# An antibody Fv against a DUF6809 family protein

## The surface the binder covers

The target is a DUF6809 family protein from Lachnospiraceae. The face covered by the binder is mostly helical. One part is basic, with Lys34, Arg37, Lys38, Lys42 and Lys45; another is acidic, with Glu54, Asp58, Asp61 and Asp62. Leu44, Met57 and Leu64 offer greasy patches among these charges, and Asn68 adds a polar spot.

Target sequence: MKKASKKKSILKGIIDFGMYNTLEERLRNSPEYKKSRKRVGKALKKLDDLGLSEEQMDVIDDVLTVCNENAAIYGRKAYIQGFKDAIAMILEVAE

The binder is an antibody Fv with a heavy chain (HC) and a light chain (LC), each numbered sequentially from its first residue.

Starting HC and LC: VH: QVQLVESGGGLVKPGGSLRLSCAASGFTFSKYWMSWVRQAPGKGLEWVGRINTKPLGYTTDYAAPVKGRFTFSRDDSKNTLYLQMSSLKTEDTALYYCTTGPWGIHKSRDDGDYWGQGTLVTVSS VL: DIQMTQSPSSLSASVGDRVTITCRASQSDDSYFNWYQQKPGKAPKFLIYAADNLAGGVPSRFRGSGSGTDFTLTISSLQPEDFATYYCQQYNFETSTFGQGTKVEIK

Predicted structure:
């Protein structure tokens, strides 16, 4: 059987590095991301202005946590799929 | 009682690195947004940045002079806030405070804010 | 980033005087405006939040006012313990900026 597990391990290392280092740098320099962060700040101020109870805010925290965890899974899988697609394209062209 | 205790300050040469820690106790650390504020000797307060909480993804915002050189992190299981500094400049010389101010979306404004005593960072040749 | 211009840089006043400190933001964009007090050798203390709300334990002689880009801290009757430096702060849940400070000296 082919040794895909070794190649997968090296690729995973490169993907992990890219997600935690290269992406962070590019986001820091992205005007689109900066605008998005400002929109988050405005939304948070509106939420704070509602004067919700601590119990109500705990429920909102749970919703935000679950939504962020779901988005993080999506992002990681999209990043990995991008690498898989690139490899598949290279292999097809090299035929 | 609420305590914030900064540590890790010291003398470092320009271009060097330093890691500050802030140990928190007496409140539910994981619910509080945390900030670093610095004060150069004889000068005013300067906001350095902020790290939010798990529901908001632990995202950070930094003041322009420190972007790309400073990185905040927190470990909610240890009630500890961290500041990693790199490419330090003489302009970074200051007393560094960790603080719960200004408030996040879950902090009661009426509770006030909490500040440590600060840790001194000196960047000099 | 928003710039905060605080005036005066320092002032001297007598006990009982009315003291006024002003702060101007370079722009206003869904921000809160706060005031801090710092005594020599101490950490800053939260004084006024959201323009005009006193933090817990702050004496009623302190008053915040203003909106938009222009904000004022007033001490209606200066007391000896009010010798301190006062900072305004803008905050929008994203970033924050302090003014340069106003040192209040008691004659």
């Amino acid at each position: 059987m082919k040794k895909a597990s070794k190649k997968k391990s090296i690729l995973k290392g490169i993907i992990d590095f890219g997600m935690y280092n290269t992406l962070e740098e590019r986001l820091r320099n992205s005007p689109e991301y900066k605008k998005s962060r400002k929109r988050v700040g405005k939304a948070l101020k509106k939420l704070d202005d509602l004067g919700l109870s601590e119990e109500q805010m705990d429920v909102i925290d749970d919703v935000l946590t679950v939504c962020n965890e779901n988005a993080a899974i999506y992002g990681r899988k999209a990043y990995i799929q991008g690498f898989k697609d690139a490899i598949a394209m290279i292999l097809e062209v090299a035929e | 009682q609420v305590q914030l205790v900064e540590s890790g300050g010291g003398l470092v040469k320009p271009g060097g690195s330093l890691r500050l820690s802030c140990a928190a106790s007496g409140f539910t650390f994981s619910k509080y947004w945390m900030s670093w504020v610095r004060q150069a000797p004889g000068k005013g307060l300067e906001w350095v940045g902020r790290i939010n909480t798990k529901p908001l993804g632990y995202t950070t915002d930094y003041a322009a002079p420190v972007k790309g050189r400073f990185t905040f992190s927190r470990d909610d299981s240890k009630n500890t806030l961290y500041l990693q500094m790199s490419s330090l400049k003489t302009e970074d010389t200051a007393l560094y405070y960790c603080t719960t101010g200004p408030w996040g979306i879950h902090k009661s404004r009426d509770d006030g804010d909490y500040w440590g005593q600060g840790t001194l960072v000196t960047v000099s040749s | 980033d928003i710039q905060m211009t605080q005036s005066p840089s320092s002032l001297s006043a007598s006990v009982g005087d009315r003291v006024t400190i002003t702060c101007r933001a370079s722009q206003s964009d869904d921000s809160y405006f706060n005031w801090y007090q710092q005594k020599p050798g101490k950490a800053p203390k939260f004084l006024i939040y959201a323009a005009d709300n006193l933090a817990g334990g702050v004496p009623s002689r302190f008053r915040g006012s203003g909106s938009g880009t222009d904000f004022t801290l007033t001490i209606s009757s200066l007391q000896p313990e009010d010798f301190a430096t006062y900072y305004c702060q803008q905050y929008n849940f994203e970033t924050s900026t302090f003014g340069q400070g106003t040192k209040v000296e008691i004659k």

In the starting model, HC Lys31 formed salt bridges with target Glu54 and Asp58, while the LC lay mainly over the basic part. Each trial below was compared with the parent, meaning the best design so far. Structures and outcomes alike were computed, not measured: the binding effects are plausible, but they remain predictions.

## HC CDR2 and its neighbors

Trial 1 combined HC P55F + HC L56A + LC Y32Q. The set was predicted to destabilize the complex strongly, so the parent stayed. In the parent, HC Pro55 packed on target Asp61 and Leu64 and its backbone hydrogen-bonded to Asn68. HC Leu56 packed on Leu44, and LC Tyr32 packed on Lys45 and hydrogen-bonded to Asp48 and Asp49. The new model was too uncertain to show what replaced these contacts. Alanine is smaller than leucine and could cover less of Leu44, but the edits were not separated.

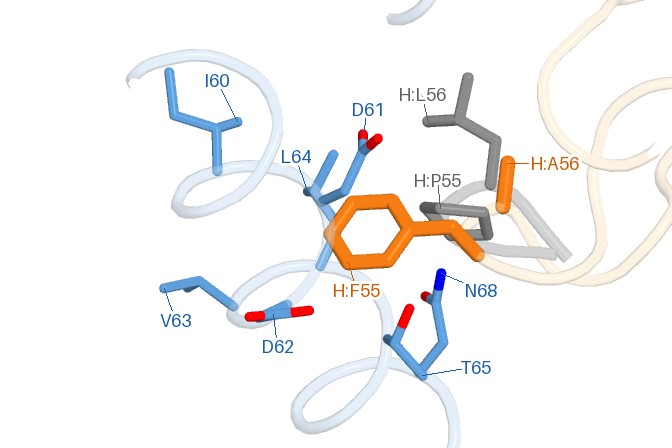
Close-up of HC P55F and HC L56A laid onto the earlier design's pose, with the old side chains gray, the new ones orange and target residues, including Asp61, Leu64 and Asn68, blue. Only one of the repeated predictions is pictured each time, with dashes for its possible hydrogen bonds; a bond that most other predictions lack is treated as absent in the text.

Trial 2 combined HC L56Y + LC S31R + LC Y32I. It was predicted to bind much more weakly than the parent, which was kept. HC Leu56 had packed on target Leu44, LC Ser31 had only grazed Lys45, and LC Tyr32 had made the contacts described above. No reliable placement emerged for the new side chains. One plausible problem is LC Arg31, which brought positive charge towards Lys45, though the trial cannot assign the loss to it.

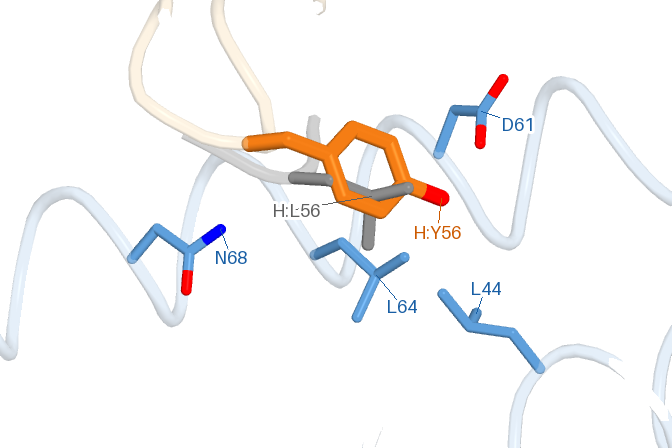
Close-up of HC L56Y, with target Leu44, Asp61, Leu64 and Asn68 drawn.

Trial 3 combined HC R50K + HC L56T + HC G104Y. By the computed score the variant was far inferior, and the parent remained in place. HC Arg50 had sat near target Arg37, a like-charge pairing that lysine would not remove. HC Leu56 had packed on Leu44, and HC Gly104 had lightly touched Asp48. Again the model gave no dependable view of the new contacts. Threonine is smaller and more polar than leucine, so it may have suited Leu44 less well; the other edits could equally have contributed.

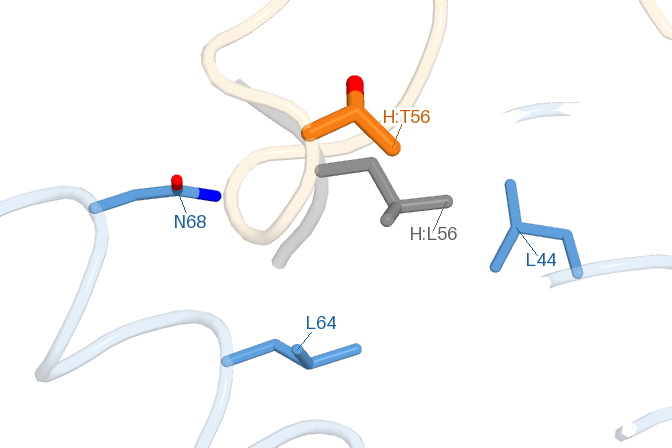
Close-up of HC L56T, with target Leu44, Leu64 and Asn68 drawn.

## LC CDR3

Trial 4 made a single edit, LC Y91D. It was predicted to destabilize the complex strongly, and the parent was retained. LC Tyr91 had no steady contact with the target, so no lost contact explains the result, and the variant's own pose was unreliable. Swapping a large aromatic side chain for a small charged one may have disturbed the binder itself, but this is only an inference.

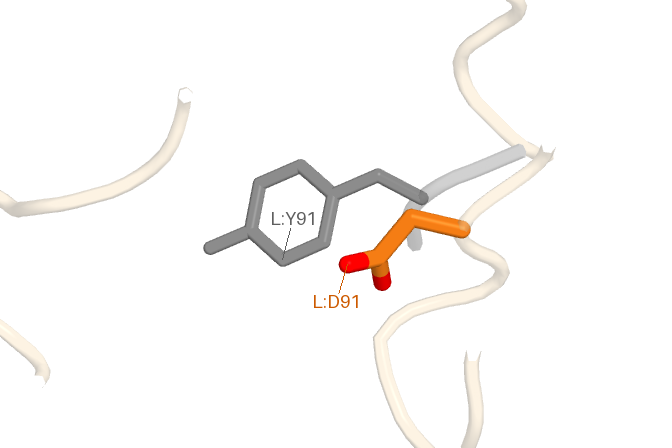
Close-up of LC Y91D, where no target residue is close enough to be drawn.

## HC CDR1 and CDR3 by the acidic residues

Trial 5 combined HC K31R + HC P102R + HC R109G. Together they were predicted to bind plainly more tightly, and the variant became the new parent. HC Arg31 now packed on target Asp58 and Asp61 and formed salt bridges with Asp58 and Asp62. HC Pro102 had made no steady contact, whereas HC Arg102 formed salt bridges with Glu54, Asp58 and Asp61. HC Gly109 gave up the old arginine's salt bridge with Asp48.

The pose also shifted. HC Trp103 took up packing on Leu44 as HC Trp33 and HC Leu56 left it, and HC Arg50 was no longer close to Arg37. Positive charge facing a cluster of acids is a likely reason for the gain, although this trial did not separate the edits.

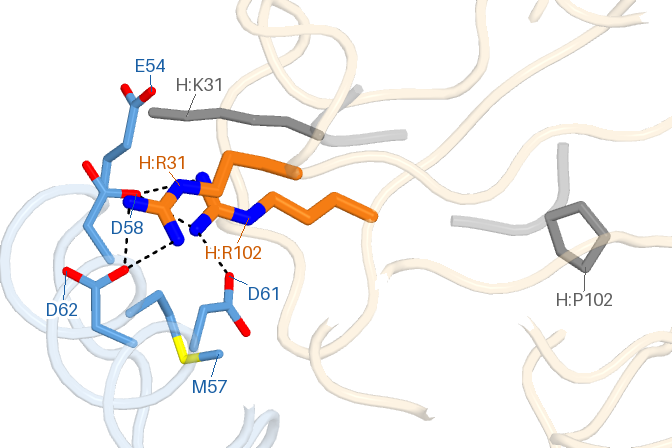
Close-up of HC K31R and HC P102R, with target Glu54, Met57, Asp58, Asp61 and Asp62 drawn.

Trial 6 made one edit, HC W103R. The variant was inferior by the computed score, so the parent carried on. HC Trp103 had packed on target Leu44; HC Arg103 instead formed a salt bridge with Asp61. HC Leu56 returned to Leu44, while HC Arg31 gained a salt bridge with Glu54 but lost the one with Asp62. Losing the broad aromatic surface over Leu44 probably cost more than the new charge pairing returned.

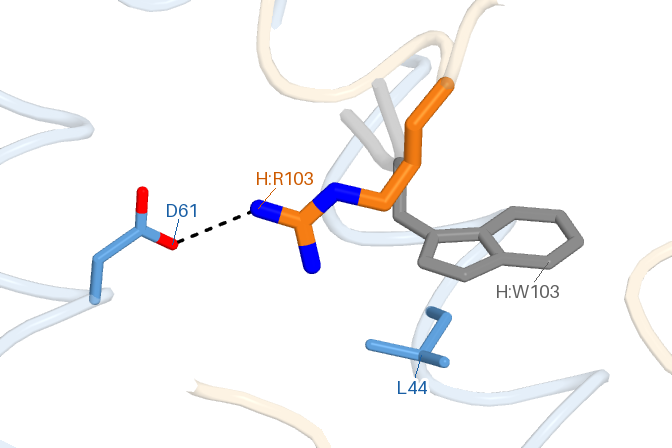
Close-up of HC W103R, with target Leu44 and Asp61 drawn.

Trial 7 combined HC P55W + HC R102P + HC G104L. It was predicted to bind far more weakly, leaving the parent unchanged. HC Pro55 had packed on target Asp61, Leu64 and Thr65, HC Arg102 had held its salt bridges with Glu54, Asp58 and Asp61, and HC Gly104 had lightly touched Asp48 and Met57. The new arrangement could not be modelled with confidence. Proline cannot replace arginine's charge pairing, a likely part of the loss, but the bulkier residues at positions 55 and 104 were changed at the same time.

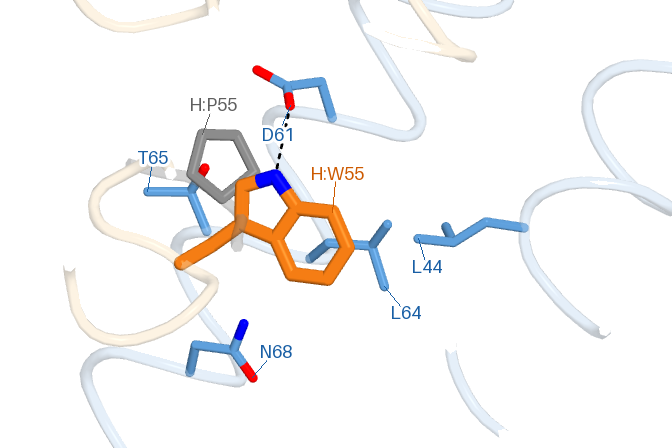
Close-up of HC P55W, with target Leu44, Asp61, Leu64, Thr65 and Asn68 drawn.

Trial 8 combined HC R102M + HC W103Q + HC I105M. The set was predicted to destabilize the complex strongly, and the parent was kept. HC Met102 and HC Gln103 made no steady contact with the target, so the salt bridges of HC Arg102 and the packing of HC Trp103 on Leu44 both disappeared. HC Met105 packed on Met57 but lost the backbone hydrogen bond that HC Ile105 had made to Asp48. Uncharged methionine could not pair with the acids, which fits the loss without isolating its cause.

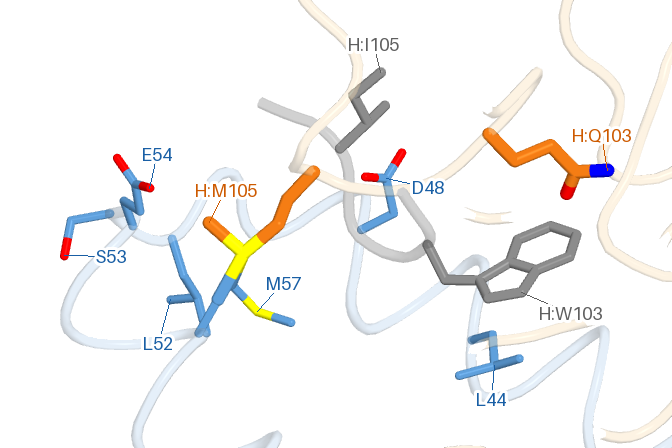
Close-up of HC W103Q and HC I105M, with target Leu44, Asp48, Leu52, Ser53, Glu54 and Met57 drawn.

## HC CDR2 and CDR3 around Asp61

Trial 9 made one edit, HC P55S. It was predicted to stabilize the complex plainly and became the new parent. HC Pro55 had packed on target Asp61, Leu64 and Thr65. HC Ser55 kept the packing on Asp61, added a hydrogen bond to it and retained the backbone hydrogen bond to Asn68. HC Tyr32 also gained a hydrogen bond to Glu54, and HC Leu56 packed on Leu44 again, while HC Ile105 lost its backbone hydrogen bond to Asp48. A small polar side chain probably suits the acidic Asp61 better than proline.

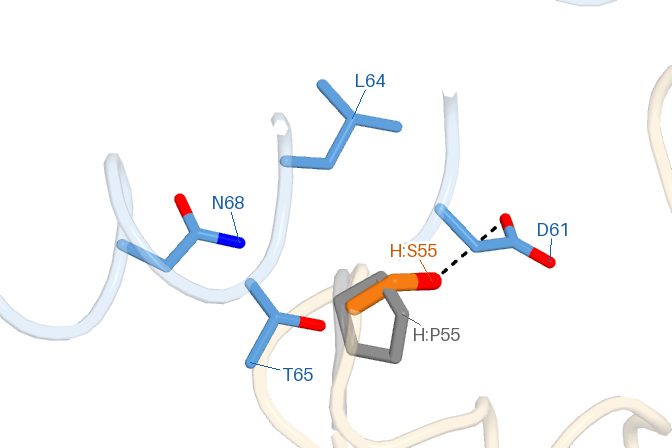
Close-up of HC P55S, with target Asp61, Leu64, Thr65 and Asn68 drawn.

Trial 10 made one edit, HC R102G. Binding was predicted to be much weaker, and the parent stayed. HC Arg102 had packed on target Met57 and formed salt bridges with Asp58 and Asp61; HC Gly102 made no steady contact. The hydrogen bond from HC Tyr32 to Glu54 and the packing of HC Ile105 on Glu54 were lost as well. With no other edit present, the result points to the loss of arginine's charge and reach.

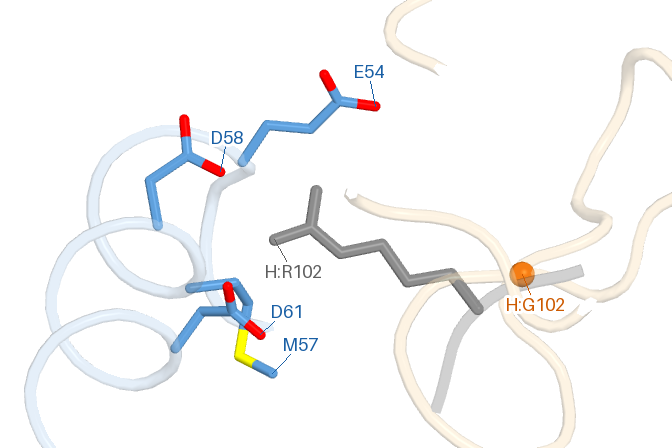
Close-up of HC R102G, with target Glu54, Met57, Asp58 and Asp61 drawn.

## HC CDR2 and the basic part of the target

Trial 11 made one edit, HC T59M. The variant was inferior by the computed score, and the parent was not replaced. HC Thr59 had only brushed target Tyr33 and Arg37, while HC Met59 packed on Arg37. Hydrogen bonds to Asp48 also appeared, from the backbone of HC Gly104 and from LC Tyr32. The contacts therefore do not explain the predicted loss.

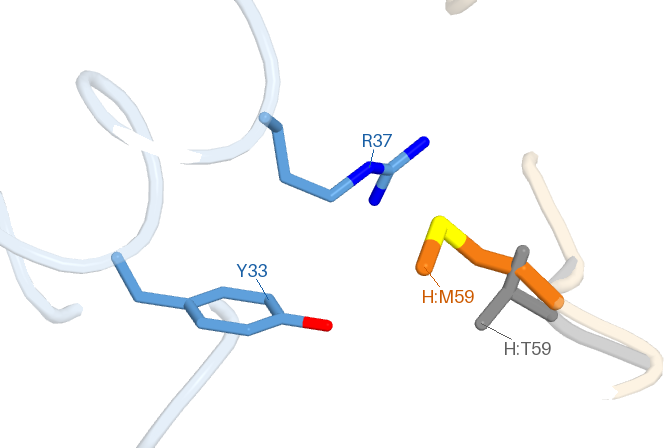
Close-up of HC T59M, with target Tyr33 and Arg37 drawn.

Trial 12 combined HC S55L + LC Y32F + LC E94Q. It was predicted to destabilize the complex strongly, so the parent held. HC Leu55 packed on target Leu64 and kept the backbone hydrogen bond to Asn68, but lost the contacts with Asp61. LC Phe32 still packed on Lys45 and Asp48, as LC Tyr32 had. LC Gln94 gave up the salt bridge with Lys38, and HC Lys54 lost its salt bridge with Glu69. The loss of polar and charged pairings is a reasonable explanation, but its source among the edits is unresolved.

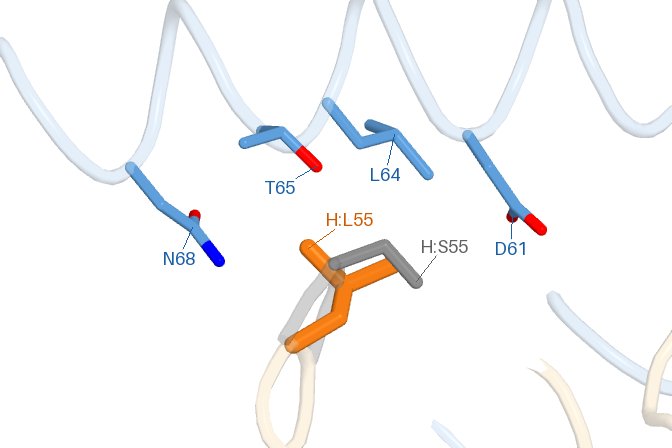
Close-up of HC S55L, with target Asp61, Leu64, Thr65 and Asn68 drawn.

## HC CDR1 and the center of CDR3

Trial 13 combined HC R31G + HC Y32F + HC L56S. The predicted binding was far weaker, and the parent was retained. HC Arg31 had packed on target Asp58 and formed salt bridges with Asp58 and Asp62, HC Tyr32 had hydrogen-bonded to Glu54, and HC Leu56 had packed on Leu44. The variant's contacts could not be modelled reliably. Glycine removes the positive charge facing the acids, a likely contributor that this trial does not isolate.

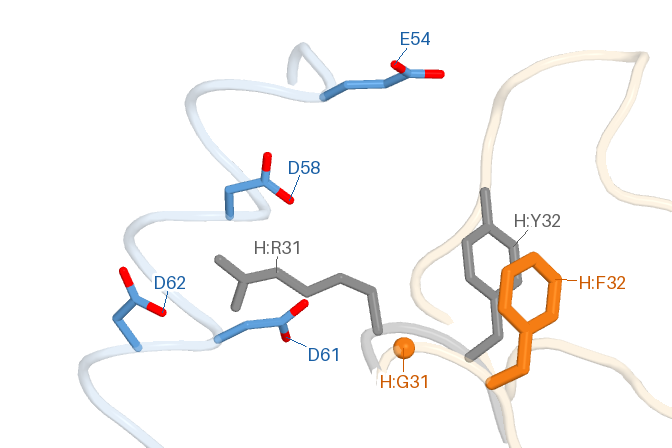
Close-up of HC R31G and HC Y32F, with target Glu54, Asp58, Asp61 and Asp62 drawn.

Trial 14 made one edit, HC I105L. The predicted stability was essentially unchanged, and the parent was kept. HC Leu105 still packed on target Glu54 and Met57 and added a backbone hydrogen bond to Asp48. HC Arg102 gained a salt bridge with Glu54, while HC Tyr32 lost its hydrogen bond there. Leucine and isoleucine are similar in size and greasiness, which fits the near-equal result.

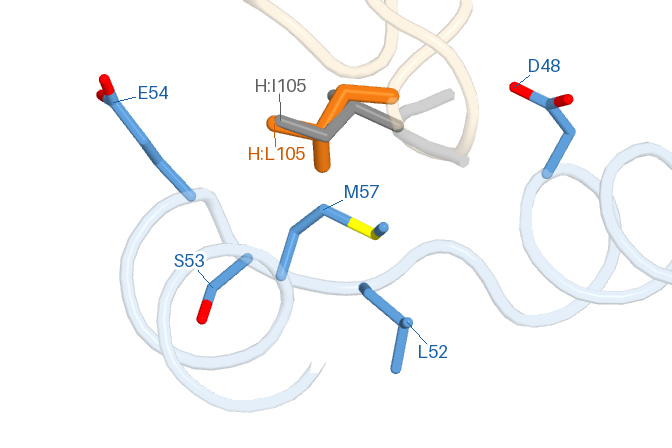
Close-up of HC I105L, with target Asp48, Leu52, Ser53, Glu54 and Met57 drawn.

Trial 15 made one edit, HC H106S. It was predicted to bind about as tightly as the parent, which was not replaced. HC His106 had lightly touched target Asp48 and Gly51; HC Ser106 hydrogen-bonded to Asp48 through both side chain and backbone. HC Ile105 gained a backbone hydrogen bond to Asp48, and HC Lys107 gained a salt bridge with Asp49. Why these additions brought no predicted benefit is not clear from the contacts.

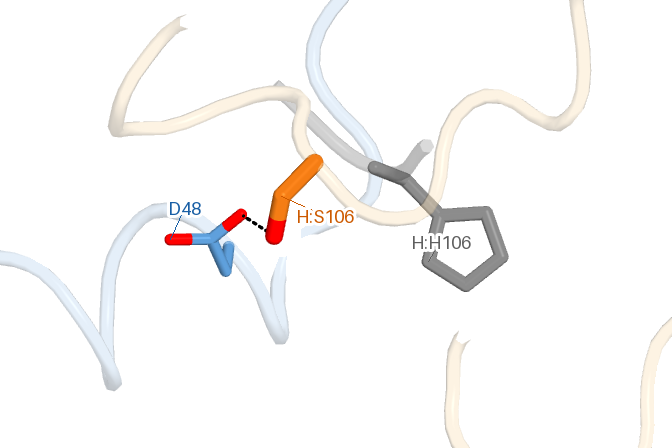
Close-up of HC H106S, with the old binder laid onto the new pose and target Asp48 drawn.

## HC Lys54, HC Gly104 and LC Asp30

Trial 16 combined HC K54V + HC G104R + LC D30E. It was far inferior by the computed score, and the parent stood. HC Val54 still packed on target Thr65 but lost the salt bridge with Glu69. HC Arg104 gained no firm contact, and LC Glu30 packed on Lys45 as well as Lys42. Nearby, HC Trp103 no longer packed on Leu44. Losing the positive charge opposite Glu69 may have contributed, but the edits were tested only together.

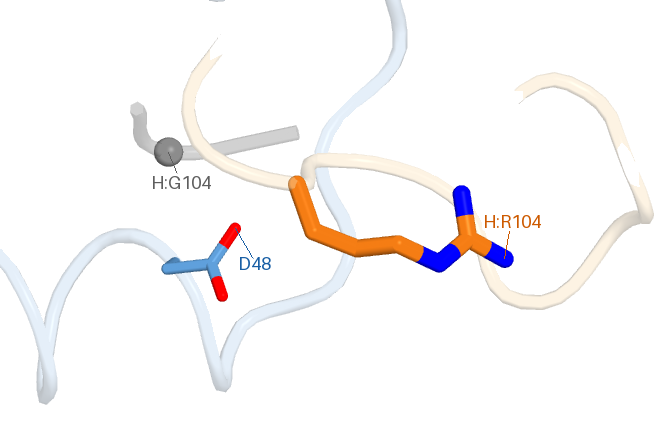
Close-up of HC G104R, with the old binder laid onto the new pose and target Asp48 drawn.

## The resulting binder

The best design overall was the parent established in trial 9, carrying HC K31R + HC P55S + HC P102R + HC R109G. It was predicted to bind far more tightly than the starting design, with moderate confidence in the modelled interface.

Best HC and LC: VH: QVQLVESGGGLVKPGGSLRLSCAASGFTFSRYWMSWVRQAPGKGLEWVGRINTKSLGYTTDYAAPVKGRFTFSRDDSKNTLYLQMSSLKTEDTALYYCTTGRWGIHKSGDDGDYWGQGTLVTVSS VL: DIQMTQSPSSLSASVGDRVTITCRASQSDDSYFNWYQQKPGKAPKFLIYAADNLAGGVPSRFRGSGSGTDFTLTISSLQPEDFATYYCQQYNFETSTFGQGTKVEIK

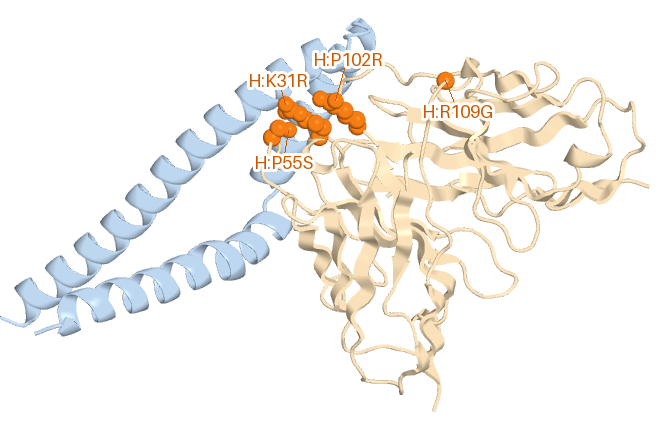
The whole final complex, with the target pale blue, the binder pale orange and the side chains that differ from the start shown as orange spheres.

## What this target wants from a binder

The predictions favor positive charge against the acidic cluster of Glu54, Asp58, Asp61 and Asp62. HC position 102 has the clearest support: arginine lay in both improved designs, and replacing it alone with glycine was heavily penalized. Arginine at HC position 31 fits the same pattern, but it was tested only alongside other edits.

At HC position 55, the predictions favor a small polar residue beside Asp61. Serine improved on proline by itself, while phenylalanine, tryptophan and leucine appeared only in losing combinations. Over Leu44, HC Trp103 is worth keeping, since arginine alone was worse there. HC Leu56 also looks worth keeping: alanine, tyrosine, threonine and serine all failed, though always with other edits.

HC position 105 seems to want a greasy side chain, with isoleucine and leucine nearly equivalent. HC position 106 tolerated serine in place of histidine. Methionine at HC position 59 is best avoided, even though the contacts do not say why.

On the basic part, LC Glu94 opposite Lys38 and LC Tyr32 near Lys45 are sensible to preserve, with less certainty because their replacements were never tested alone. The same doubt applies to keeping HC Lys54 opposite Glu69 and glycine at HC position 104. LC Tyr91 should stay aromatic rather than become aspartate: a residue can matter to the prediction without touching the target.